# Designing a minibinder against a Streptomyces TetR-like domain

The target is the tetracyclin repressor-like C-terminal domain-containing protein of an unclassified Streptomyces, possibly just one domain of it. Its site is mostly helical, mixing nonpolar side chains with charged ones.

Target sequence: MLRYFASREAVFLLLTADGWQDWASAVEETLKAPAGPPAVAAALAASLAERPLFCDLLAHSQLSLERGVTQEQVRAFKLTTLDAVDRISHALTVALPWLTRGQAVDVIAGTTAMAAQQWQTSNPPEALARLYAEDRLFAHVASEFTPRLARLVTLLLSGAAASRSDP

Starting binder, 80 residues: MIELSEEELKELLKDFLDVAEKMIKNHKDPKIKREIFKTVFKLFVKIIKKYFPNPMSSKTKRLIRKFYKKLEKIKKILFK

The two are predicted to dock like this:
Amino acid sequence: MLRYFASREAVFLLLTADGWQDWASAVEETLKAPAGPPAVAAALAASLAERPLFCDLLAHSQLSLERGVTQEQVRAFKLTTLDAVDRISHALTVALPWLTRGQAVDVIAGTTAMAAQQWQTSNPPEALARLYAEDRLFAHVASEFTPRLARLVTLLLSGAAASRSDP
Amino acid sequence: MIELSEEELKELLKDFLDVAEKMIKNHKDPKIKREIFKTVFKLFVKIIKKYFPNPMSSKTKRLIRKFYKKLEKIKKILFK
């Protein structure tokens, strides 16, 4: 019996889990053949930019997971997330055959962490949005989500490429 | 399969819609609002399929229809 399912936190887990599965499907649809690191980074960035609910959930999910959910709900969430990461990791290694599965997992983790932060910067609270729009000192803080994320993920992939060993 | 009482299902649907409305209202861009709504609607359908087995009582059917009507009202607000 899901006693805690009727909580705000349980709803966030359900929405976030669906977001992971939907994003994994989008990446699998896009990354089916070898491509260059900038093209892969652009695909990851674009796929996240098209999923504003998921980005919003990534930006906020860390704060409330300890209350209002059962161990069963957390376990189901983590299993769903692990499945999505496996699917995205495979798609990444198809697109970048030199990329190890461990590196793919790190790229996914880095991409979603940066997406969460870039989402907050691109969609700030009202008070900060006014400051960013009116003050040239903060102009770069309001930079566009998609091109900034694509550039950051390209840097991640470049780092992974520099670390690889030739068999 | 997880079974929920009718009261638990009512609470789930209420909390789901409350969260969805707040997330939609957090954004000013109509494109973002519409993408969030599409995801919310798909998830609402998945929740109904997962937690409301067949056959359903008349009371449960009326509850679900009431929540569908709330979703349609949100849709009309988003598109004016």

Nothing here has been made or assayed: all structures and outcomes are computed. Each variant is built on the current lead, initially the starting binder, and compared with it.

## Variant 1

After p.Val19Leu/p.Lys46Arg, the binder is predicted to hold the target more loosely than the current lead does. In the lead, Val19 on helix 1 packs against target Arg8 and Val11, while Lys46 on helix 2 forms a salt bridge with target Asp18. Both replacements keep the chemistry but add bulk. The variant has no reliable pose, so crowding is only a guess.

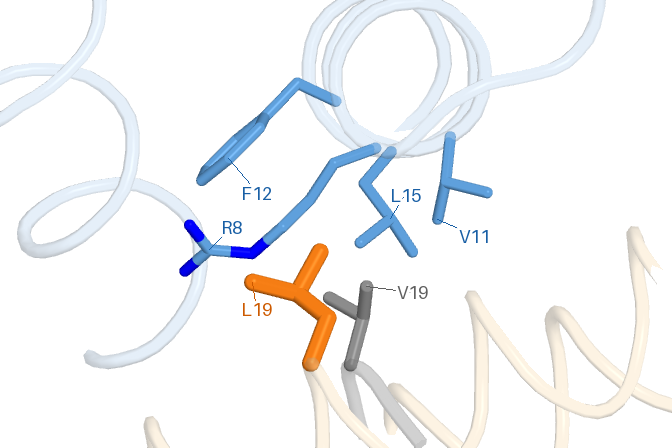
Substitution p.Val19Leu near target Arg8, Val11, Phe12 and Leu15, with the old side chain gray, the new one orange and the target's residues blue. Each close-up shows one of several predicted models, with close polar atoms joined by dashes; the text follows the consensus of the predictions, so the two can differ.

## Variant 2

Under p.Glu8Ile/p.Glu11Ile, interaction is expected to be disfavoured. Binder Glu8 rests against target Met1, whereas Glu11 has no lasting contact. Replacing these helix 1 acids may leave greasy side chains exposed to water, though the new placement is too uncertain to tell.

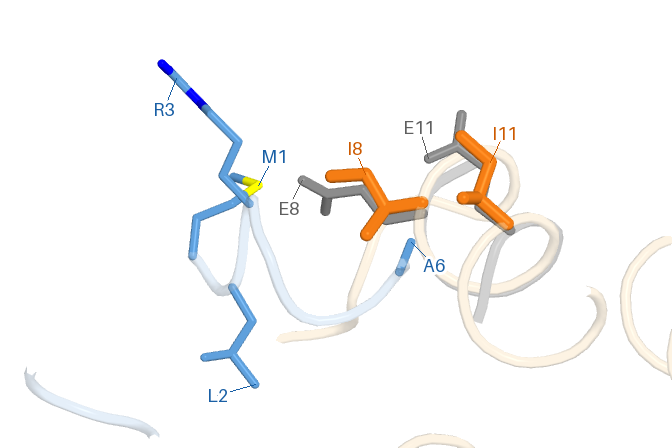
Substitutions p.Glu8Ile/p.Glu11Ile, overlaid on the earlier pose, near target Met1, Leu2, Arg3 and Ala6.

## Variant 3

With p.Met23Ile/p.Ile32Phe in place, the binder is predicted to bind the target worse. The lead's Met23 lies against target Phe12 and Leu15, and its Ile32 against target Pro52. Branched isoleucine may lack methionine's reach, or the phenyl ring may be too large; no dependable pose settles the question.

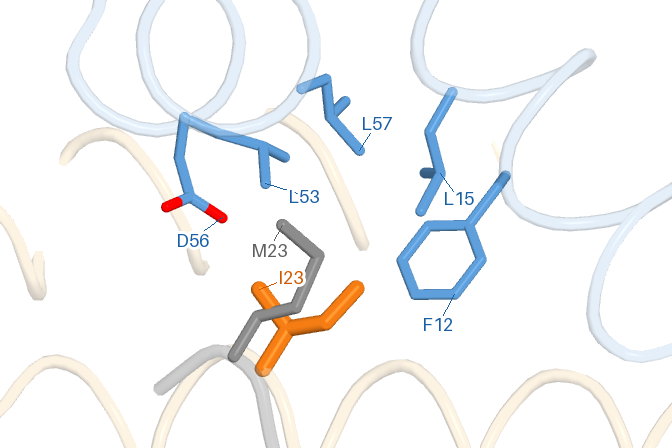
Substitution p.Met23Ile near target Phe12, Leu15, Leu53 and Leu57.

## Variant 4

As long as p.Glu3Asn/p.Thr39Ile is included, the binder is predicted to underperform the current lead. Its loop residue Glu3 has no steady partner, but Thr39 on helix 2 packs against target Leu53. Isoleucine might suit a leucine neighbour chemically, yet it needs more room, and the modelled docking becomes uncertain.

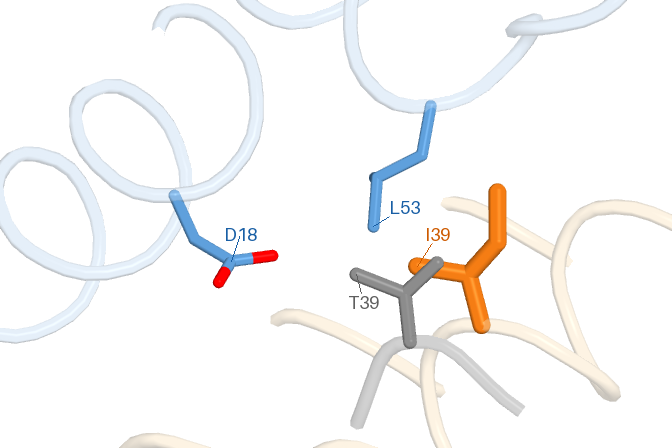
Substitution p.Thr39Ile near target Asp18 and Leu53.

## Variant 5

Our model suggests that p.Ile2Leu/p.Tyr51Val hinders recognition. Binder Ile2 only grazes target Leu2 and Glu72, and Tyr51 brushes target Phe5. The variant cannot be placed reliably, and such faint contacts do not explain why.

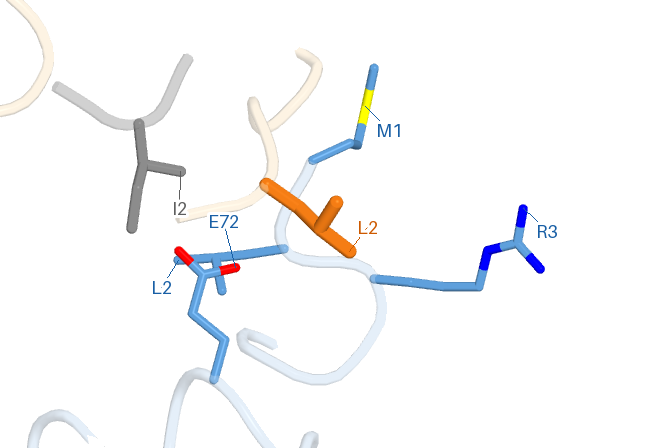
Substitution p.Ile2Leu, overlaid on the earlier pose, near target Met1, Leu2, Arg3 and Glu72.

## Variant 6

After p.Lys28His/p.Leu43Val, the binder is predicted to grip far more tightly than the current lead. Its loop position 28 trades a salt bridge with target Glu126 for packing against that residue. Val43 keeps leucine's contacts with target Leu15 and Asp18.

Elsewhere, binder His27 gains target Asn123 and Ile36 gains target Pro52, while Asp15 leaves target Ala6. The shorter valine may let helix 2 settle better, but neither substitution is isolated. This variant becomes the current lead.

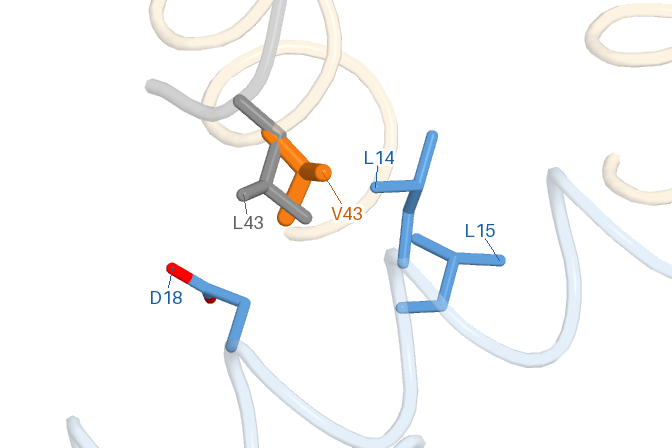
Substitution p.Leu43Val near target Leu14, Leu15 and Asp18.

## Variant 7

Under p.Ile2Lys/p.Glu3Tyr, interaction is expected to be favoured. Neither loop position has a steady contact in the lead. Now Lys2 forms a salt bridge with target Glu72, while Tyr3 stays unengaged. Binder Leu4 also gains packing with target Tyr4, and Lys42 pairs with target Asp18. Better charge matching may contribute, and both substitutions are carried forward.

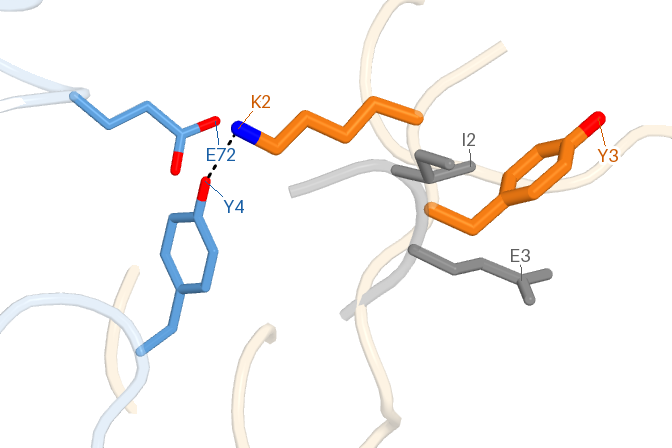
Substitutions p.Ile2Lys/p.Glu3Tyr near target Tyr4 and Glu72.

## Variant 8

With p.Met1Ser/p.Arg62Glu in place, the binder is expected to bind the target less well. Neither its first residue nor position 62 on helix 3 holds a target contact, before or after. Binder Leu4 does lose target Tyr4, suggesting an indirect effect on the N-terminal loop.

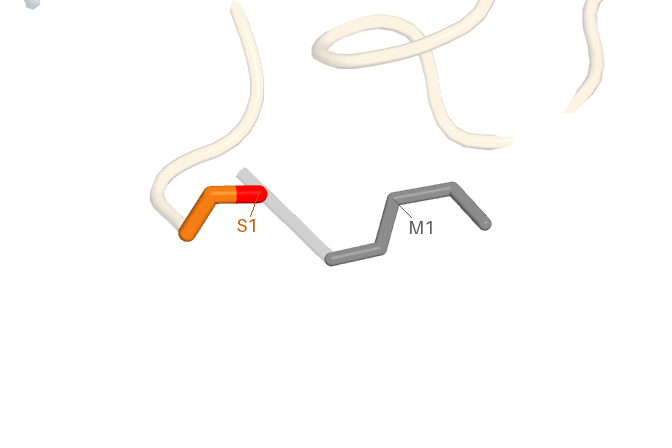
Substitution p.Met1Ser, with the old binder overlaid on the new pose and no target residue near enough to draw.

## Variant 9

As long as p.Met1Ser/p.Glu35Gln/p.Val43Leu is included, the binder is predicted to trail the current lead. Its Ser1 is unengaged, Gln35 keeps glutamate's contact with target Pro52, and Leu43 still meets target Leu15 and Asp18. However, neighbouring Lys42 loses its salt bridge to target Asp18. This fits a preference for valine at 43, although the accompanying substitutions cloud the comparison.

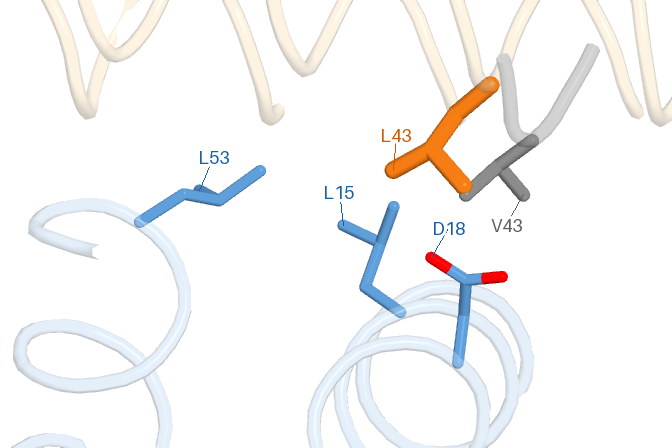
Substitution p.Val43Leu near target Leu15, Asp18 and Leu53.

## Variant 10

Our model suggests that p.Thr39Phe/p.Lys46Arg greatly hinders recognition. The lead's Thr39 touches target Leu53 and its Lys46 pairs with target Asp18; the variant has no trustworthy pose. As with isoleucine, a larger residue at 39 may not fit, but Arg46 also appears in an earlier setback.

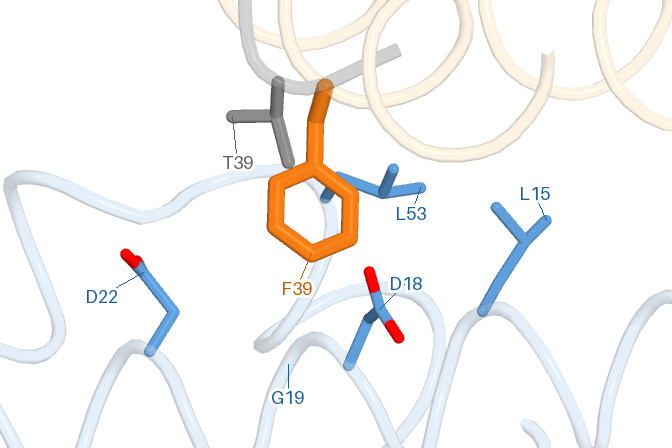
Substitution p.Thr39Phe near target Leu15, Asp18, Asp22 and Leu53.

## Variant 11

After p.Lys14Leu/p.Asn26Lys/p.His28Asp, the binder is predicted to hold on more tightly than the current lead. Position 26, previously unengaged at the end of helix 1, now forms a salt bridge with target Asp56. Binder position 14 makes no steady contact either way.

The lead's His28 by now only skims target Pro124 and Ala129, and its replacement, Asp28, sits near the like-charged target Glu126. Binder His27 also loses target Asn123. The new salt bridge may outweigh these costs, and all three substitutions enter the lead.

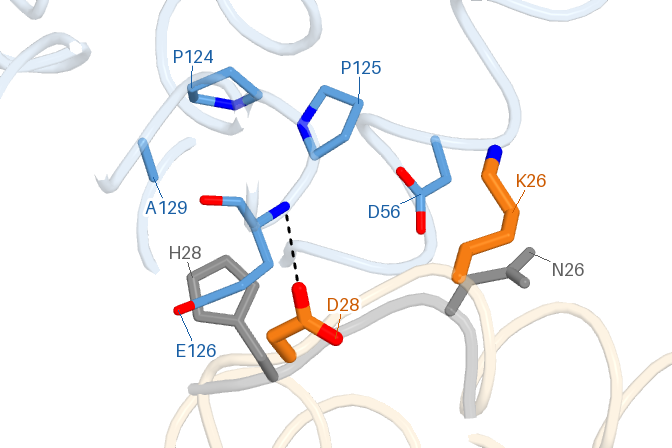
Substitutions p.Asn26Lys/p.His28Asp near target Asp56, Pro124, Glu126 and Ala129.

## Variant 12

Under p.Met1Ser/p.Ile32Tyr, interaction is expected to be strongly disfavoured. Binder Ser1 stays unengaged. Where Ile32 touches only target Pro52, Tyr32 also reaches target Leu53 and Trp119 and hydrogen-bonds to target Asp56. Binder Lys31 gains a salt bridge with target Glu50.

Helix 1, however, loses contacts: Asp15 with the backbone of target Ser7, Phe16 with target Leu15, and Met23 with target Asp56. The ring may gain its contacts by displacing that helix.

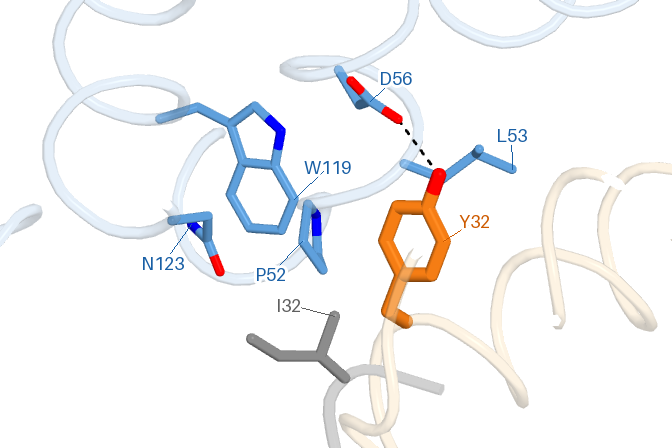
Substitution p.Ile32Tyr near target Pro52, Leu53, Asp56 and Trp119.

## Variant 13

With p.Ile32Tyr/p.Glu35Gln/p.Asn54Lys in place, the binder is predicted to bind the target far worse. Its Tyr32 makes the same expanded contacts, and Gln35 adds hydrogen bonds to the backbone of target Glu50 and Leu53. Loop position 54 remains unengaged. Binder Phe16 and Met23 lose the same partners again, and Ile36 leaves target Pro52. The repeat points toward Tyr32 disturbing the wider fit.

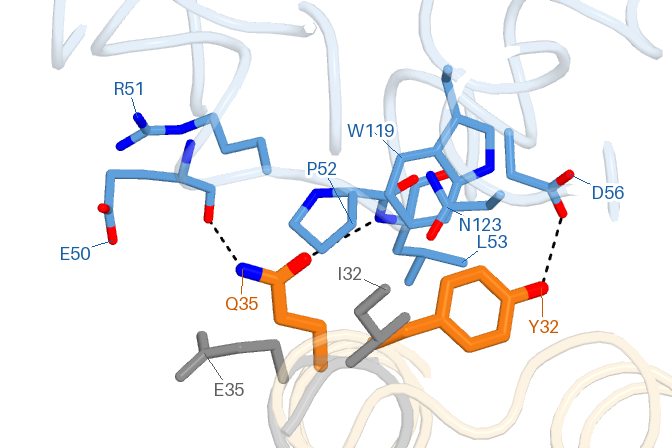
Substitutions p.Ile32Tyr/p.Glu35Gln near target Glu50, Pro52, Leu53 and Asp56.

## Variant 14

As long as p.Ile32Tyr/p.Glu35Gln/p.Thr39Phe is included, the binder is predicted to fall far short of the current lead. These helix 2 positions normally rest on target Pro52 and Leu53. No reliable pose emerges, perhaps because two added rings overfill this face.

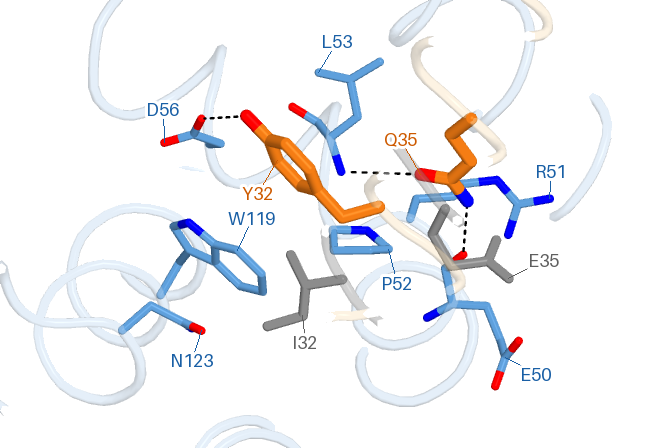
Substitutions p.Ile32Tyr/p.Glu35Gln near target Arg51, Pro52, Leu53 and Trp119.

## Variant 15

Our model suggests that p.Asp15Ile/p.Thr39Phe severely hinders recognition. The lead's Asp15 hydrogen-bonds to the backbone of target Ser7, which an isoleucine side chain cannot do. Phe39 again replaces the small residue facing target Leu53. With the docking unresolved, either could be responsible.

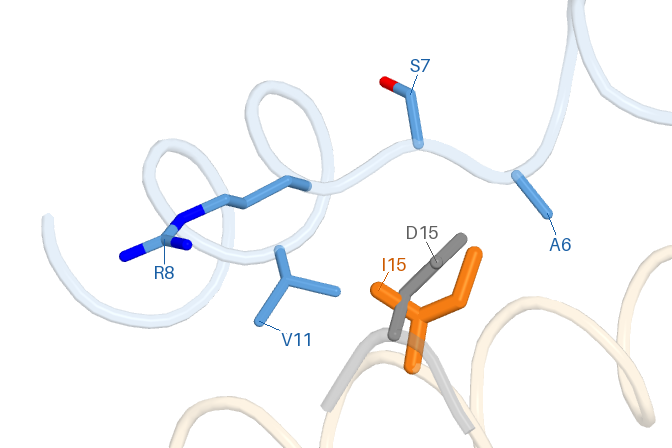
Substitution p.Asp15Ile near target Ala6, Ser7, Arg8 and Val11.

## Variant 16

After p.Glu8Asp/p.Lys22Arg, the binder is predicted to hold on more loosely than the current lead. Its Glu8 only brushes target Tyr4, and Asp8 just skims target Arg3 and Tyr4. Arg22, like lysine, puts positive charge near target Arg8. These similar contacts leave the decline unexplained, though aspartate generally supports helices less well than glutamate.

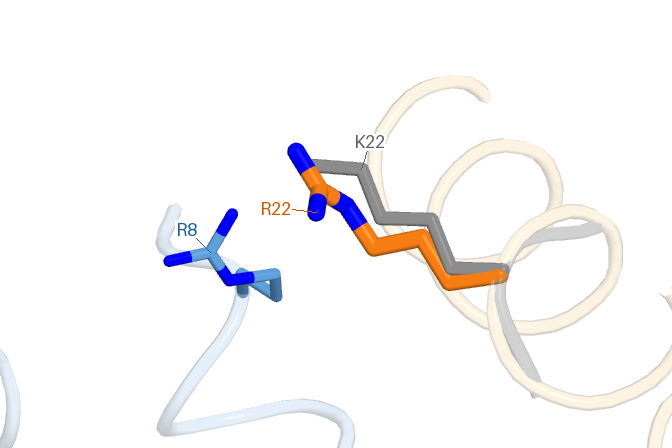
Substitution p.Lys22Arg near target Arg8.

## The final design and what the target wants

Variant 11 is the best overall, with a confidently modelled interface and far better predicted binding than the start. It carries p.Ile2Lys/p.Glu3Tyr/p.Lys14Leu/p.Asn26Lys/p.Lys28Asp/p.Leu43Val.

Final binder: MKYLSEEELKELLLDFLDVAEKMIKKHDDPKIKREIFKTVFKVFVKIIKKYFPNPMSSKTKRLIRKFYKKLEKIKKILFK

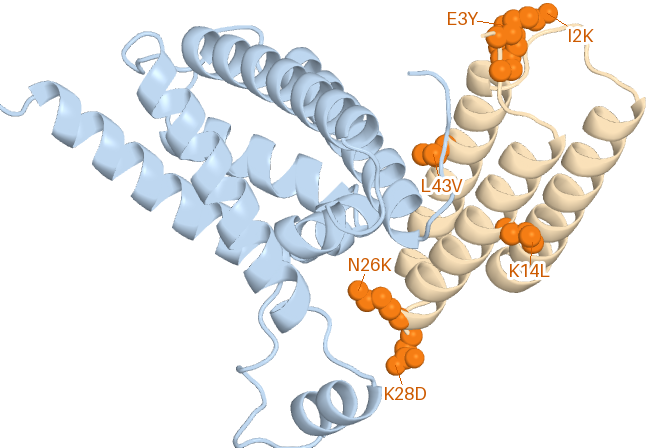
The whole final complex, with the target pale blue, the binder pale orange and side chains differing from the start as orange spheres.

The predictions favour closely fitted nonpolar packing. Binder Phe16, Val19 and Met23 cover target Val11, Phe12 and Leu15, while Leu4 and Leu12 meet target Tyr4. On helix 2, Ile32, Glu35, Ile36 and Thr39 cover target Pro52 and Leu53, and compact Val43 sits against target Leu15 and Asp18.

Around this core, they favour lysines at binder positions 26, 42 and 46, paired in the final model with target Asp56, Asp22 and Asp18 respectively. Hydrogen-bonding side chains suit positions 15 and 27, where aspartate meets the target's Ser7 backbone and histidine meets its Asp56. Like charges persist at binder Lys22 and Asp28, with no evidence that they help.

Although no substitution is tested alone, the predictions argue against aromatic rings at binder position 32, larger residues at 39, and contacts gained on helix 2 at the expense of helix 1.